# Designing a nanobody against CyaY

The target is the iron-sulfur cluster assembly protein CyaY from Rhodospirillales. The site is a surface of beta strands bordered by helical segments and a loop.

Target sequence: MPLDSKTFETKAGKILHDIFEQIDDALGDIMDVDFEAGIVNIELENGSQYVINKQAPNLEIWLSSPVSGAKHFYFDEQQDSWIDTRTGEKLYDLLSNEMTSVSGTPFSLKLS

Starting nanobody: EVQLVESGGGLVQAGGSLRLSCVASGIISKYSQMAWYRQPPGNERDWVATIIGRVTYYADSVKGRFTVSRDNAKNTLYLQMNSLEPEDTATYYCWDEERGIWGQGTLVTVSS

Modelled complex:
């Protein structure tokens, strides 16, 4: 059954805020982490940018990564996770791996 | 209360161009996420293009032919549509992600 819009908004809002807080707390001194208008922006020292946003009519979270490109994630209730629509990779795993790589600092997003 | 009003739709021959406008009745943040969707006759509403700040994204079917832009002074989102094909025939809708609102739509008909 598709996720209803209200549940999507609650889950998407929570996950975006959580991503912002964890990355800002851990890596905010070496990259510019911002959360404004429901959009997470991360600017690396080299000027590359991550953009993480919701696209509510699609019930998806979208990621623009300077490393892996554009990715779309839907919420899979069985896994209780945001899942890449094409590859099945979990959003938190992808971001944890990429943040580790681009920062040179071990980093892992924790489930709340 | 913000409302979105699309305009610029009409009948055009294949290969032609149209420019759609979406005017907001209230102030739109220059960093907000806005998008164009389209609903072909008898089909679901499909994503076309998204703009977040200065960053733009396009559905594969319109890349290289459509350009999304905005004029923040006029609270207006644009969709420049070039090299139109009969498959582009649809009602085009503007979406404001922050406010969760749709416009009323503007009909584009592309004749062969």
């Amino acid at each position: 059954m598709p996720l209803d819009s209200k549940t999507f908004e609650t889950k998407a809002g929570k996950i975006l805020h959580d991503i912002f807080e964890q990355i800002d707390d851990a890596l905010g001194d070496i990259m510019d982490v911002d959360f404004e208008a429901g959009i997470v922006n991360i600017e690396l020292e080299n000027g590359s940018q991550y953009v993480i946003n919701k696209q509510a009519p699609n019930l998806e979270i979208w990621l623009s990564s300077p490393v892996s490109g554009a990715k779309h994630f839907y919420f899979d209730e069985q896994q209780d996770s945001w899942i890449d629509t094409r590859t099945g990779e979990k959003l938190y795993d992808l971001l944890s791996n990429e943040m580790t790589s681009v920062s040179g600092t071990p980093f892992s997003l924790k489930l709340s | 209360e913000v409302q979105l009003v699309e305009s610029g739709g009409g009948l055009v021959q294949a290969g032609g161009s149209l420019r759609l406008s979406c005017v907001a009745s209230g102030i739109i943040s220059k960093y907000s996420q806005m998008a164009w969707y389209r609903q072909p006759p008898g089909n679901e509403r499909d994503w076309v293009a998204t703009i977040i700040g200065r960053v733009t994204y396009y559905a594969d079917s319109v890349k290289g032919r459509f350009t999304v832009s905005r004029d923040n002074a006029k609270n207006t989102l644009y969709l420049q549509m070039n090299s139109l094909e009969p498959e582009d025939t649809a009602t085009y809708y503007c979406w404001d992600e922050e406010r969760g609102i749709w416009g009323q739509g503007t009909l584009v008909t592309v004749s062969s």

The target's strands present I39, V51, N53, K54, Q55 and W62, its helices E9, A56 and P57, and the loop A37. Numbering is sequential along each chain, not by an antibody scheme.

Nothing here is measured: the structures are computed, and each effect on binding reflects a computational assessment of the interface. Every mutation is in the nanobody, and every variant is built on and compared with the best design so far, the baseline.

1. What happens with E to Y at position 97, in CDR3? The variant is a much poorer predicted binder and is dropped. E97 forms a salt bridge with target K54 and a hydrogen bond to the backbone of target A56, despite the target's acidic E9 nearby. With tyrosine, no reliable complex emerges, plausibly because a bulky neutral ring cannot replace that charge pairing.

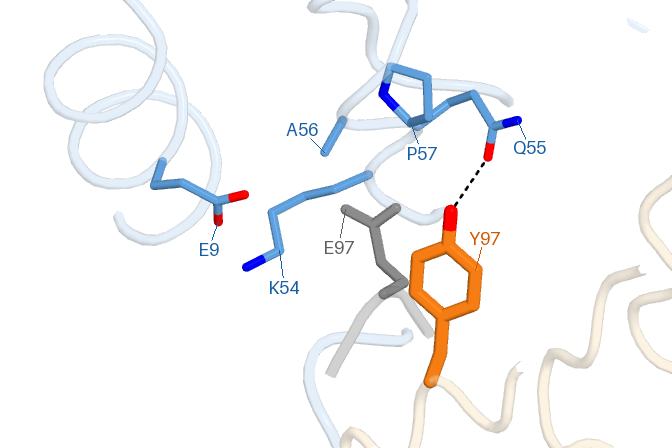
E to Y at position 97 near target E9, K54 and A56, with the old side chain gray, the new one orange and target residues blue. These views use one predicted model apiece and draw its polar contacts as dashes; the discussion ignores those that don't recur across predictions.

2. How does E to Q at position 98 fare? It is predicted to bind more tightly and becomes the baseline. The glutamate only grazes target A37, whereas glutamine hydrogen-bonds to that residue's backbone. An amide can donate a hydrogen bond where a carboxylate cannot, which may explain the gain.

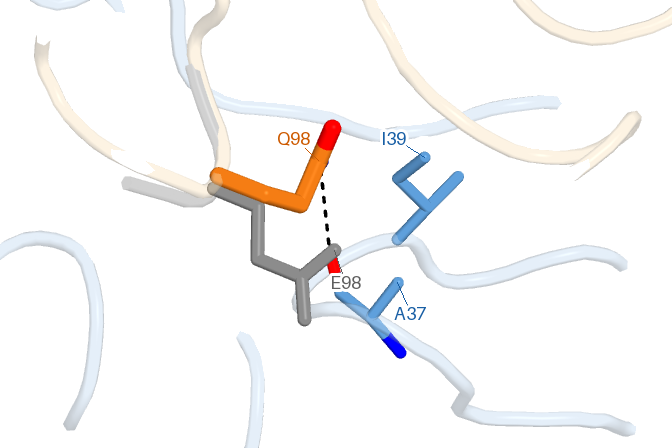
E to Q at position 98, with target A37 and I39.

3. What about I to Y at position 52, in CDR2? Predicted binding is far weaker, so isoleucine stays. I52 rests against target N53, and the variant cannot be placed with confidence. A long aromatic side chain may not fit so close to the strands.

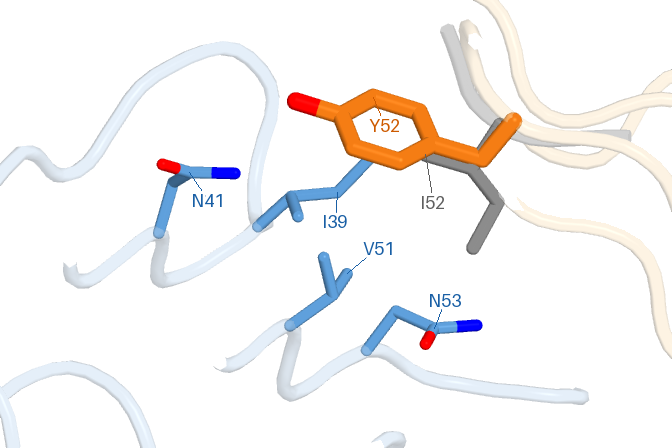
I to Y at position 52, with target I39, N41, V51 and N53.

4. What does G to L at position 100 do? It gives a better predicted binder and is carried forward. This CDR3 glycine has no consistent partner, while leucine lies against target E9. The added packing seems to outweigh a salt bridge lost elsewhere, between binder D60 and target R86.

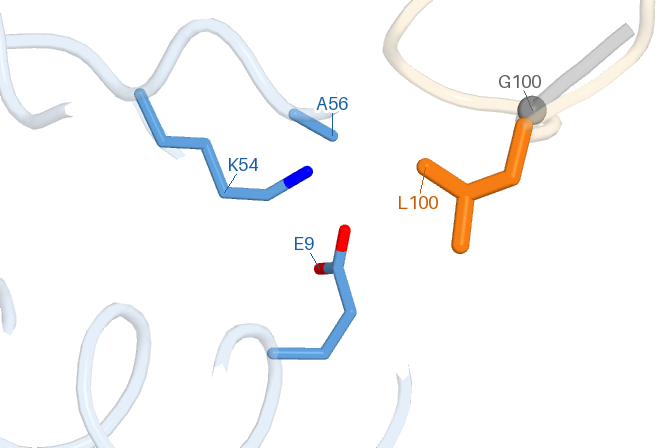
G to L at position 100, with target E9, K54 and A56.

5. What comes of combining T to Y at position 50, E to K at position 97 and L to D at position 100? The variant is predicted to bind much more weakly and is discarded. It has no dependable bound arrangement. In the baseline, T50 hydrogen-bonds to target Q55, where tyrosine might crowd, while K97 would face target K54 and D100 target E9, both pairings of like charges. Any of these could be responsible.

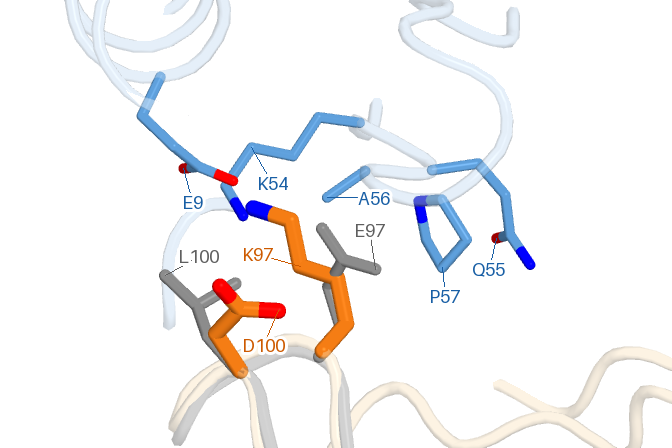
E to K at position 97 and L to D at position 100, overlaid on the earlier pose near target E9 and K54.

6. How about Y to F at position 57, Q to R at position 98 and L to K at position 100? This is a far poorer predicted binder, and the baseline stands. F57 touches target S64 and K100 gains a salt bridge with target E9, but R98 loses the bond to target A37. K100 also sits near target K54, whose salt bridge with binder E97 disappears. The new charge pair may cost a more useful one, though the three effects cannot be separated.

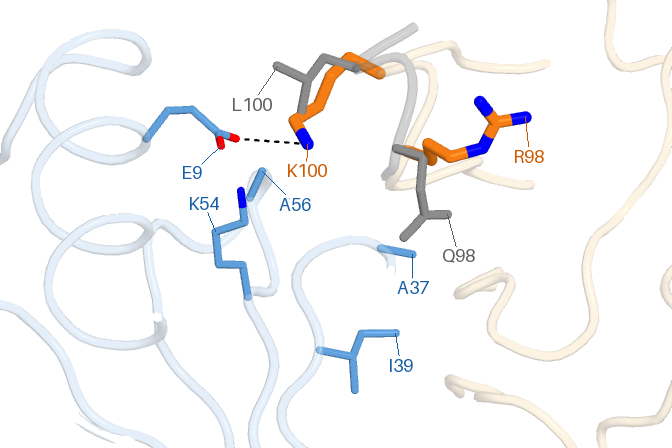
L to K at position 100 and Q to R at position 98, with target E9, A37 and K54.

7. What is the effect of R to S at position 54, in CDR2? The variant is predicted to bind more tightly and takes over as the baseline. Neither side chain touches the target consistently, so the contacts do not explain the gain.

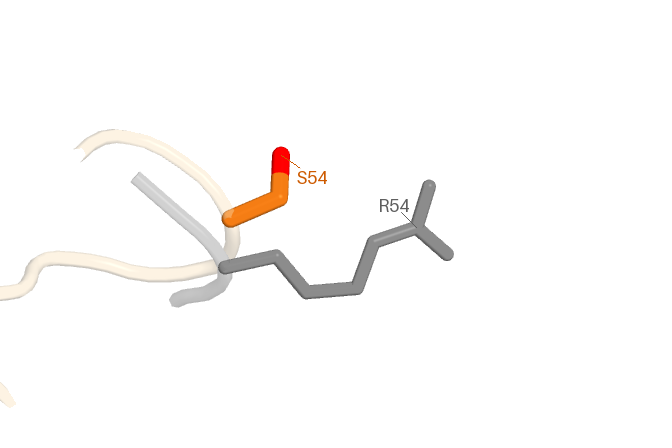
R to S at position 54, with no target residue near enough to draw.

8. How does Q to H at position 33, in CDR1, turn out? It yields a poorer predicted binder and is not kept. Q33 hydrogen-bonds to the target's N53, Q55 and K54 backbone. Histidine still touches N53 but keeps only the bond to Q55, and binder Q98 loses target A37. The rigid ring probably cannot reach all of the amide's partners.

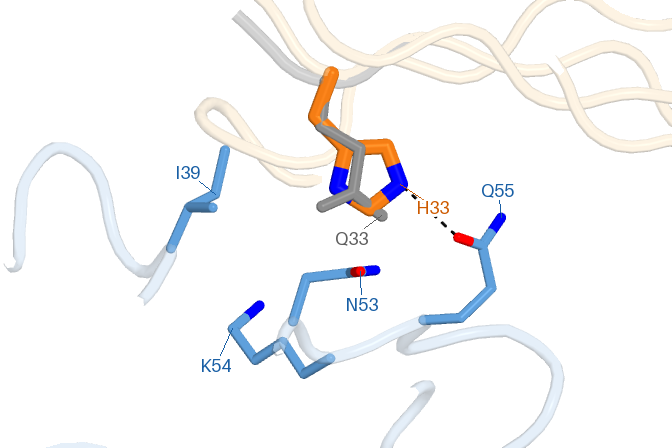
Q to H at position 33, with target N53, K54 and Q55.

9. What follows from G to L at position 53? Predicted binding is about the same, so the baseline is unchanged. Glycine has no regular contact, whereas leucine meets target N41 and V51, and other binder residues gain packing on target V51 and H72. However, Y57 and Q98 lose packing on target S64 and A37, so gains and losses may cancel.

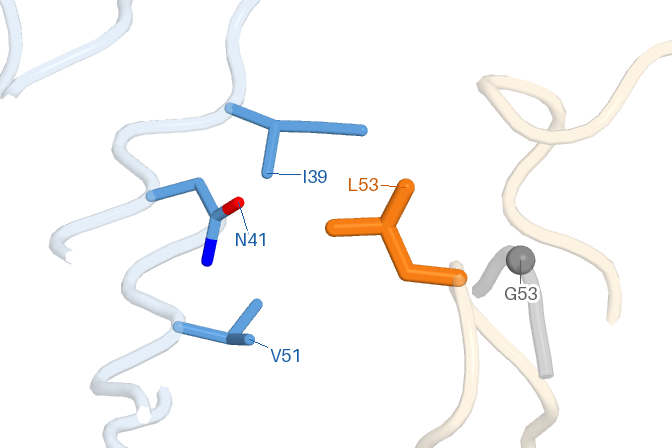
G to L at position 53, with target I39, N41 and V51.

10. What about E to I at position 97? The variant is predicted to bind far more weakly and is set aside. No convincing complex forms. Isoleucine's side chain can neither pair with target K54 nor hydrogen-bond to the target's A56 backbone, suggesting that hydrophobic packing is no substitute here.

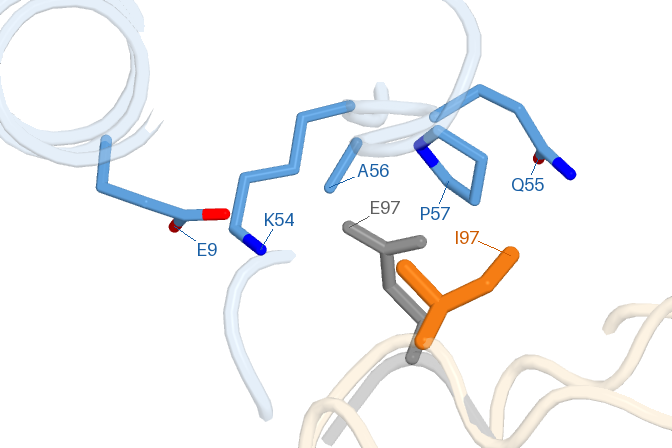
E to I at position 97, overlaid on the earlier pose near target K54, Q55 and A56.

11. What happens with Y to M at position 31, T to F at position 50 and E to M at position 97? The result is a much poorer predicted binder, and none is retained. The original residues respectively lean on target E36, hydrogen-bond to target Q55 and pair with target K54. The variant's placement is uncertain. Losing the two polar links is a plausible cause, but no single mutation can be blamed.

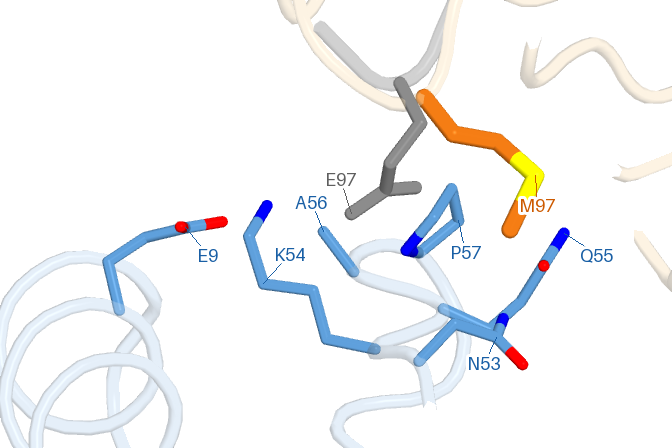
E to M at position 97, overlaid on the earlier pose near target K54, Q55 and A56.

12. How does I to L at position 52 fare? It is predicted to bind much more weakly, and the baseline holds. I52 now nestles against target I39 and N53, while the leucine variant finds no trustworthy fit. The two side chains are equal in size, so shape may matter: isoleucine branches right beside the backbone, leucine one carbon farther out.

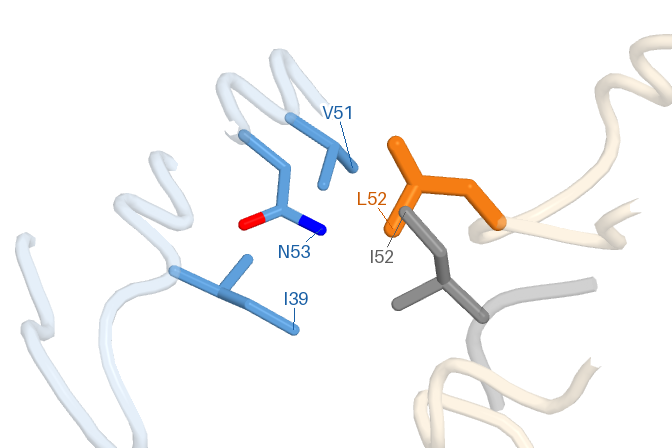
I to L at position 52, with target I39, V51 and N53.

13. What do Y to F at position 31, W to T at position 95 and E to I at position 97 do together? They make a far poorer predicted binder and are dropped. The baseline has Y31 on target E36 and W95 on target P57, but the variant cannot be reliably positioned. The mutation at 97 does that alone, so little can be learned about the other two.

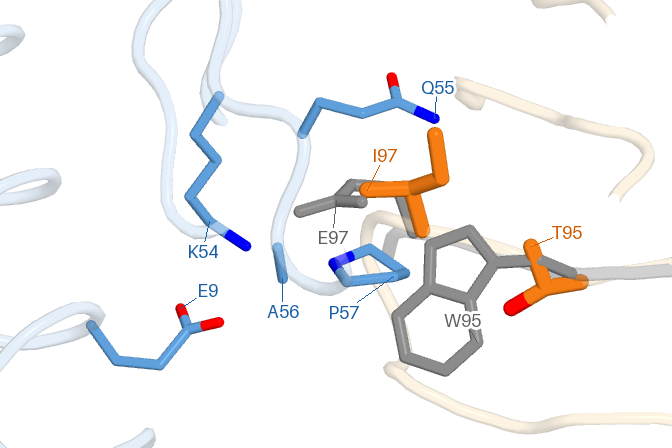
E to I at position 97 and W to T at position 95, overlaid on the earlier pose near target K54 and P57.

14. What of T to R at position 50, Y to R at position 57 and L to Q at position 100? Predicted binding is much weaker, leaving the baseline in place. The original residues meet the target's Q55, S64 and E9 respectively, and the variant has no well-defined binding mode. A long, charged arginine may not fit threonine's space, though that mutation is not tested alone.

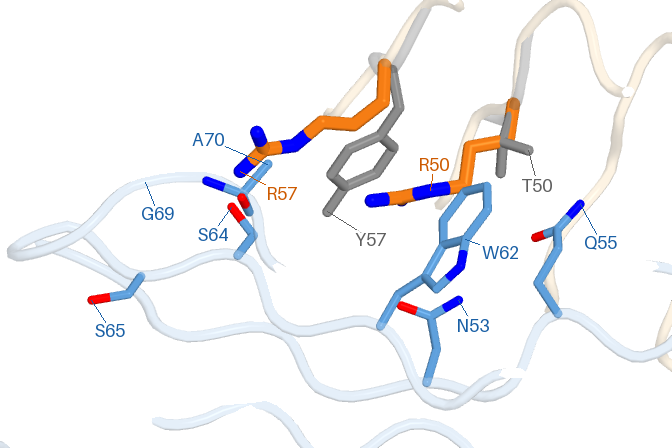
Y to R at position 57 and T to R at position 50, overlaid on the earlier pose near target Q55, W62 and S64.

15. How does Y to W at position 31 turn out? It is a comparable predicted binder, and tyrosine remains. Both rings lie against target E36, and the larger one finds no additional partner.

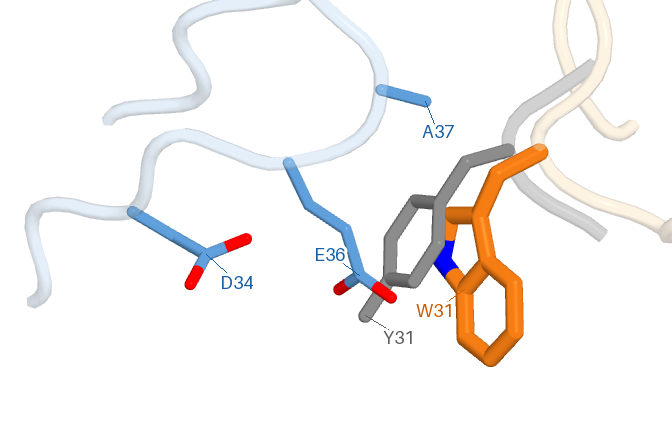
Y to W at position 31, with target D34, E36 and A37.

16. What does Q to M at position 33 do? The variant is predicted to bind far more weakly and is rejected. Methionine touches target Q55 but makes none of glutamine's hydrogen bonds, and binder Q98 again loses target A37. Histidine keeps part of that network and suffers less, which points to hydrogen bonding as this position's job.

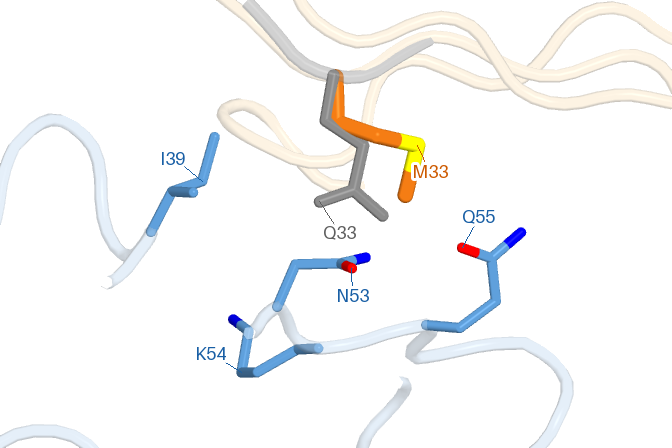
Q to M at position 33, with target N53, K54 and Q55.

17. What comes of I to V at position 52, G to L at position 53 and T to L at position 56? This is a better predicted binder and becomes the baseline. V52 keeps target I39 and N53 and adds target V51, L53 covers target I39, N41 and V51, and position 56 still has no consistent contact. Binder W47, T50 and V55 gain packing, while Y57 loses its packing on target S64. Valine branches like isoleucine but is smaller, perhaps making room for L53, which is neutral alone. A contribution from L56 cannot be excluded.

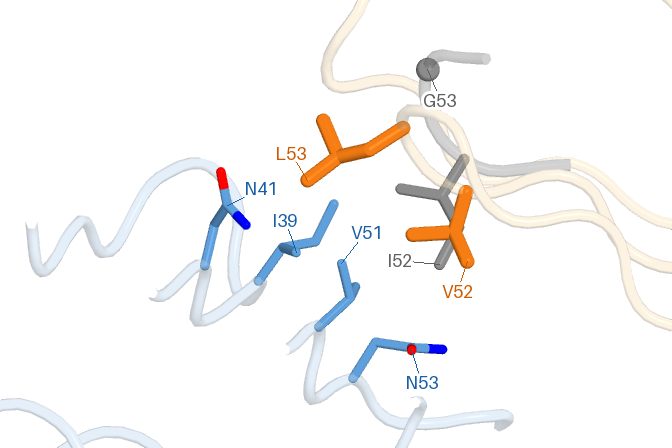
I to V at position 52 and G to L at position 53, with target I39, N41, V51 and N53.

This last variant is the best overall, a far better predicted binder than the start, with a confidently modelled interface. It carries V52, L53, S54, L56, Q98 and L100.

Final nanobody: EVQLVESGGGLVQAGGSLRLSCVASGIISKYSQMAWYRQPPGNERDWVATIVLSVLYYADSVKGRFTVSRDNAKNTLYLQMNSLEPEDTATYYCWDEQRLIWGQGTLVTVSS

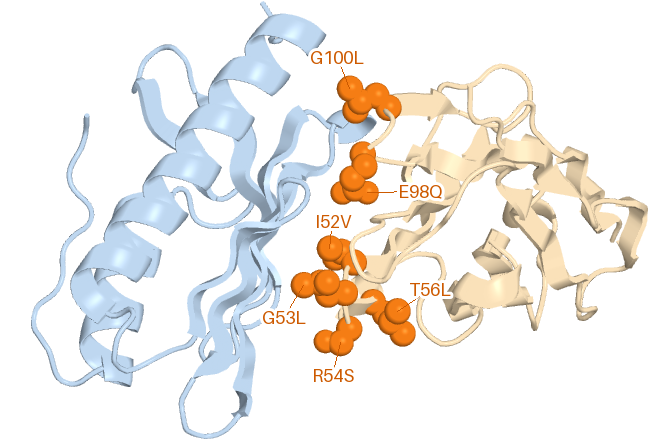
The whole final complex, with the target pale blue, the binder pale orange and side chains that differ from the start as orange spheres.

The predictions favor a polar core aimed at the target's stretch from N53 to A56. That means glutamine at binder position 33 for its hydrogen bonds and glutamate at 97 to pair with target K54. Binder T50 and Y37 also bond to target Q55, although T50 is changed only in combinations and Y37 never.

Around that core, they favor hydrophobic packing: a compact, beta-branched residue at binder position 52, best as valine alongside L53 and L56, with 52 and 53 covering target I39 and V51. They also prefer an amide at binder position 98, leucine at 100 and serine over arginine at 54, while 31 accepts tyrosine or tryptophan. The binder's W47 on target W62, and its W95 and W102 on target P57, complete the packing, though none is tested alone.

They argue against removing the binder's negative charge at 97, weakening the hydrogen bonding at 33, or putting leucine or tyrosine at 52. Large residues at 50 and charges at 100 also look risky, on the evidence of combined mutations only.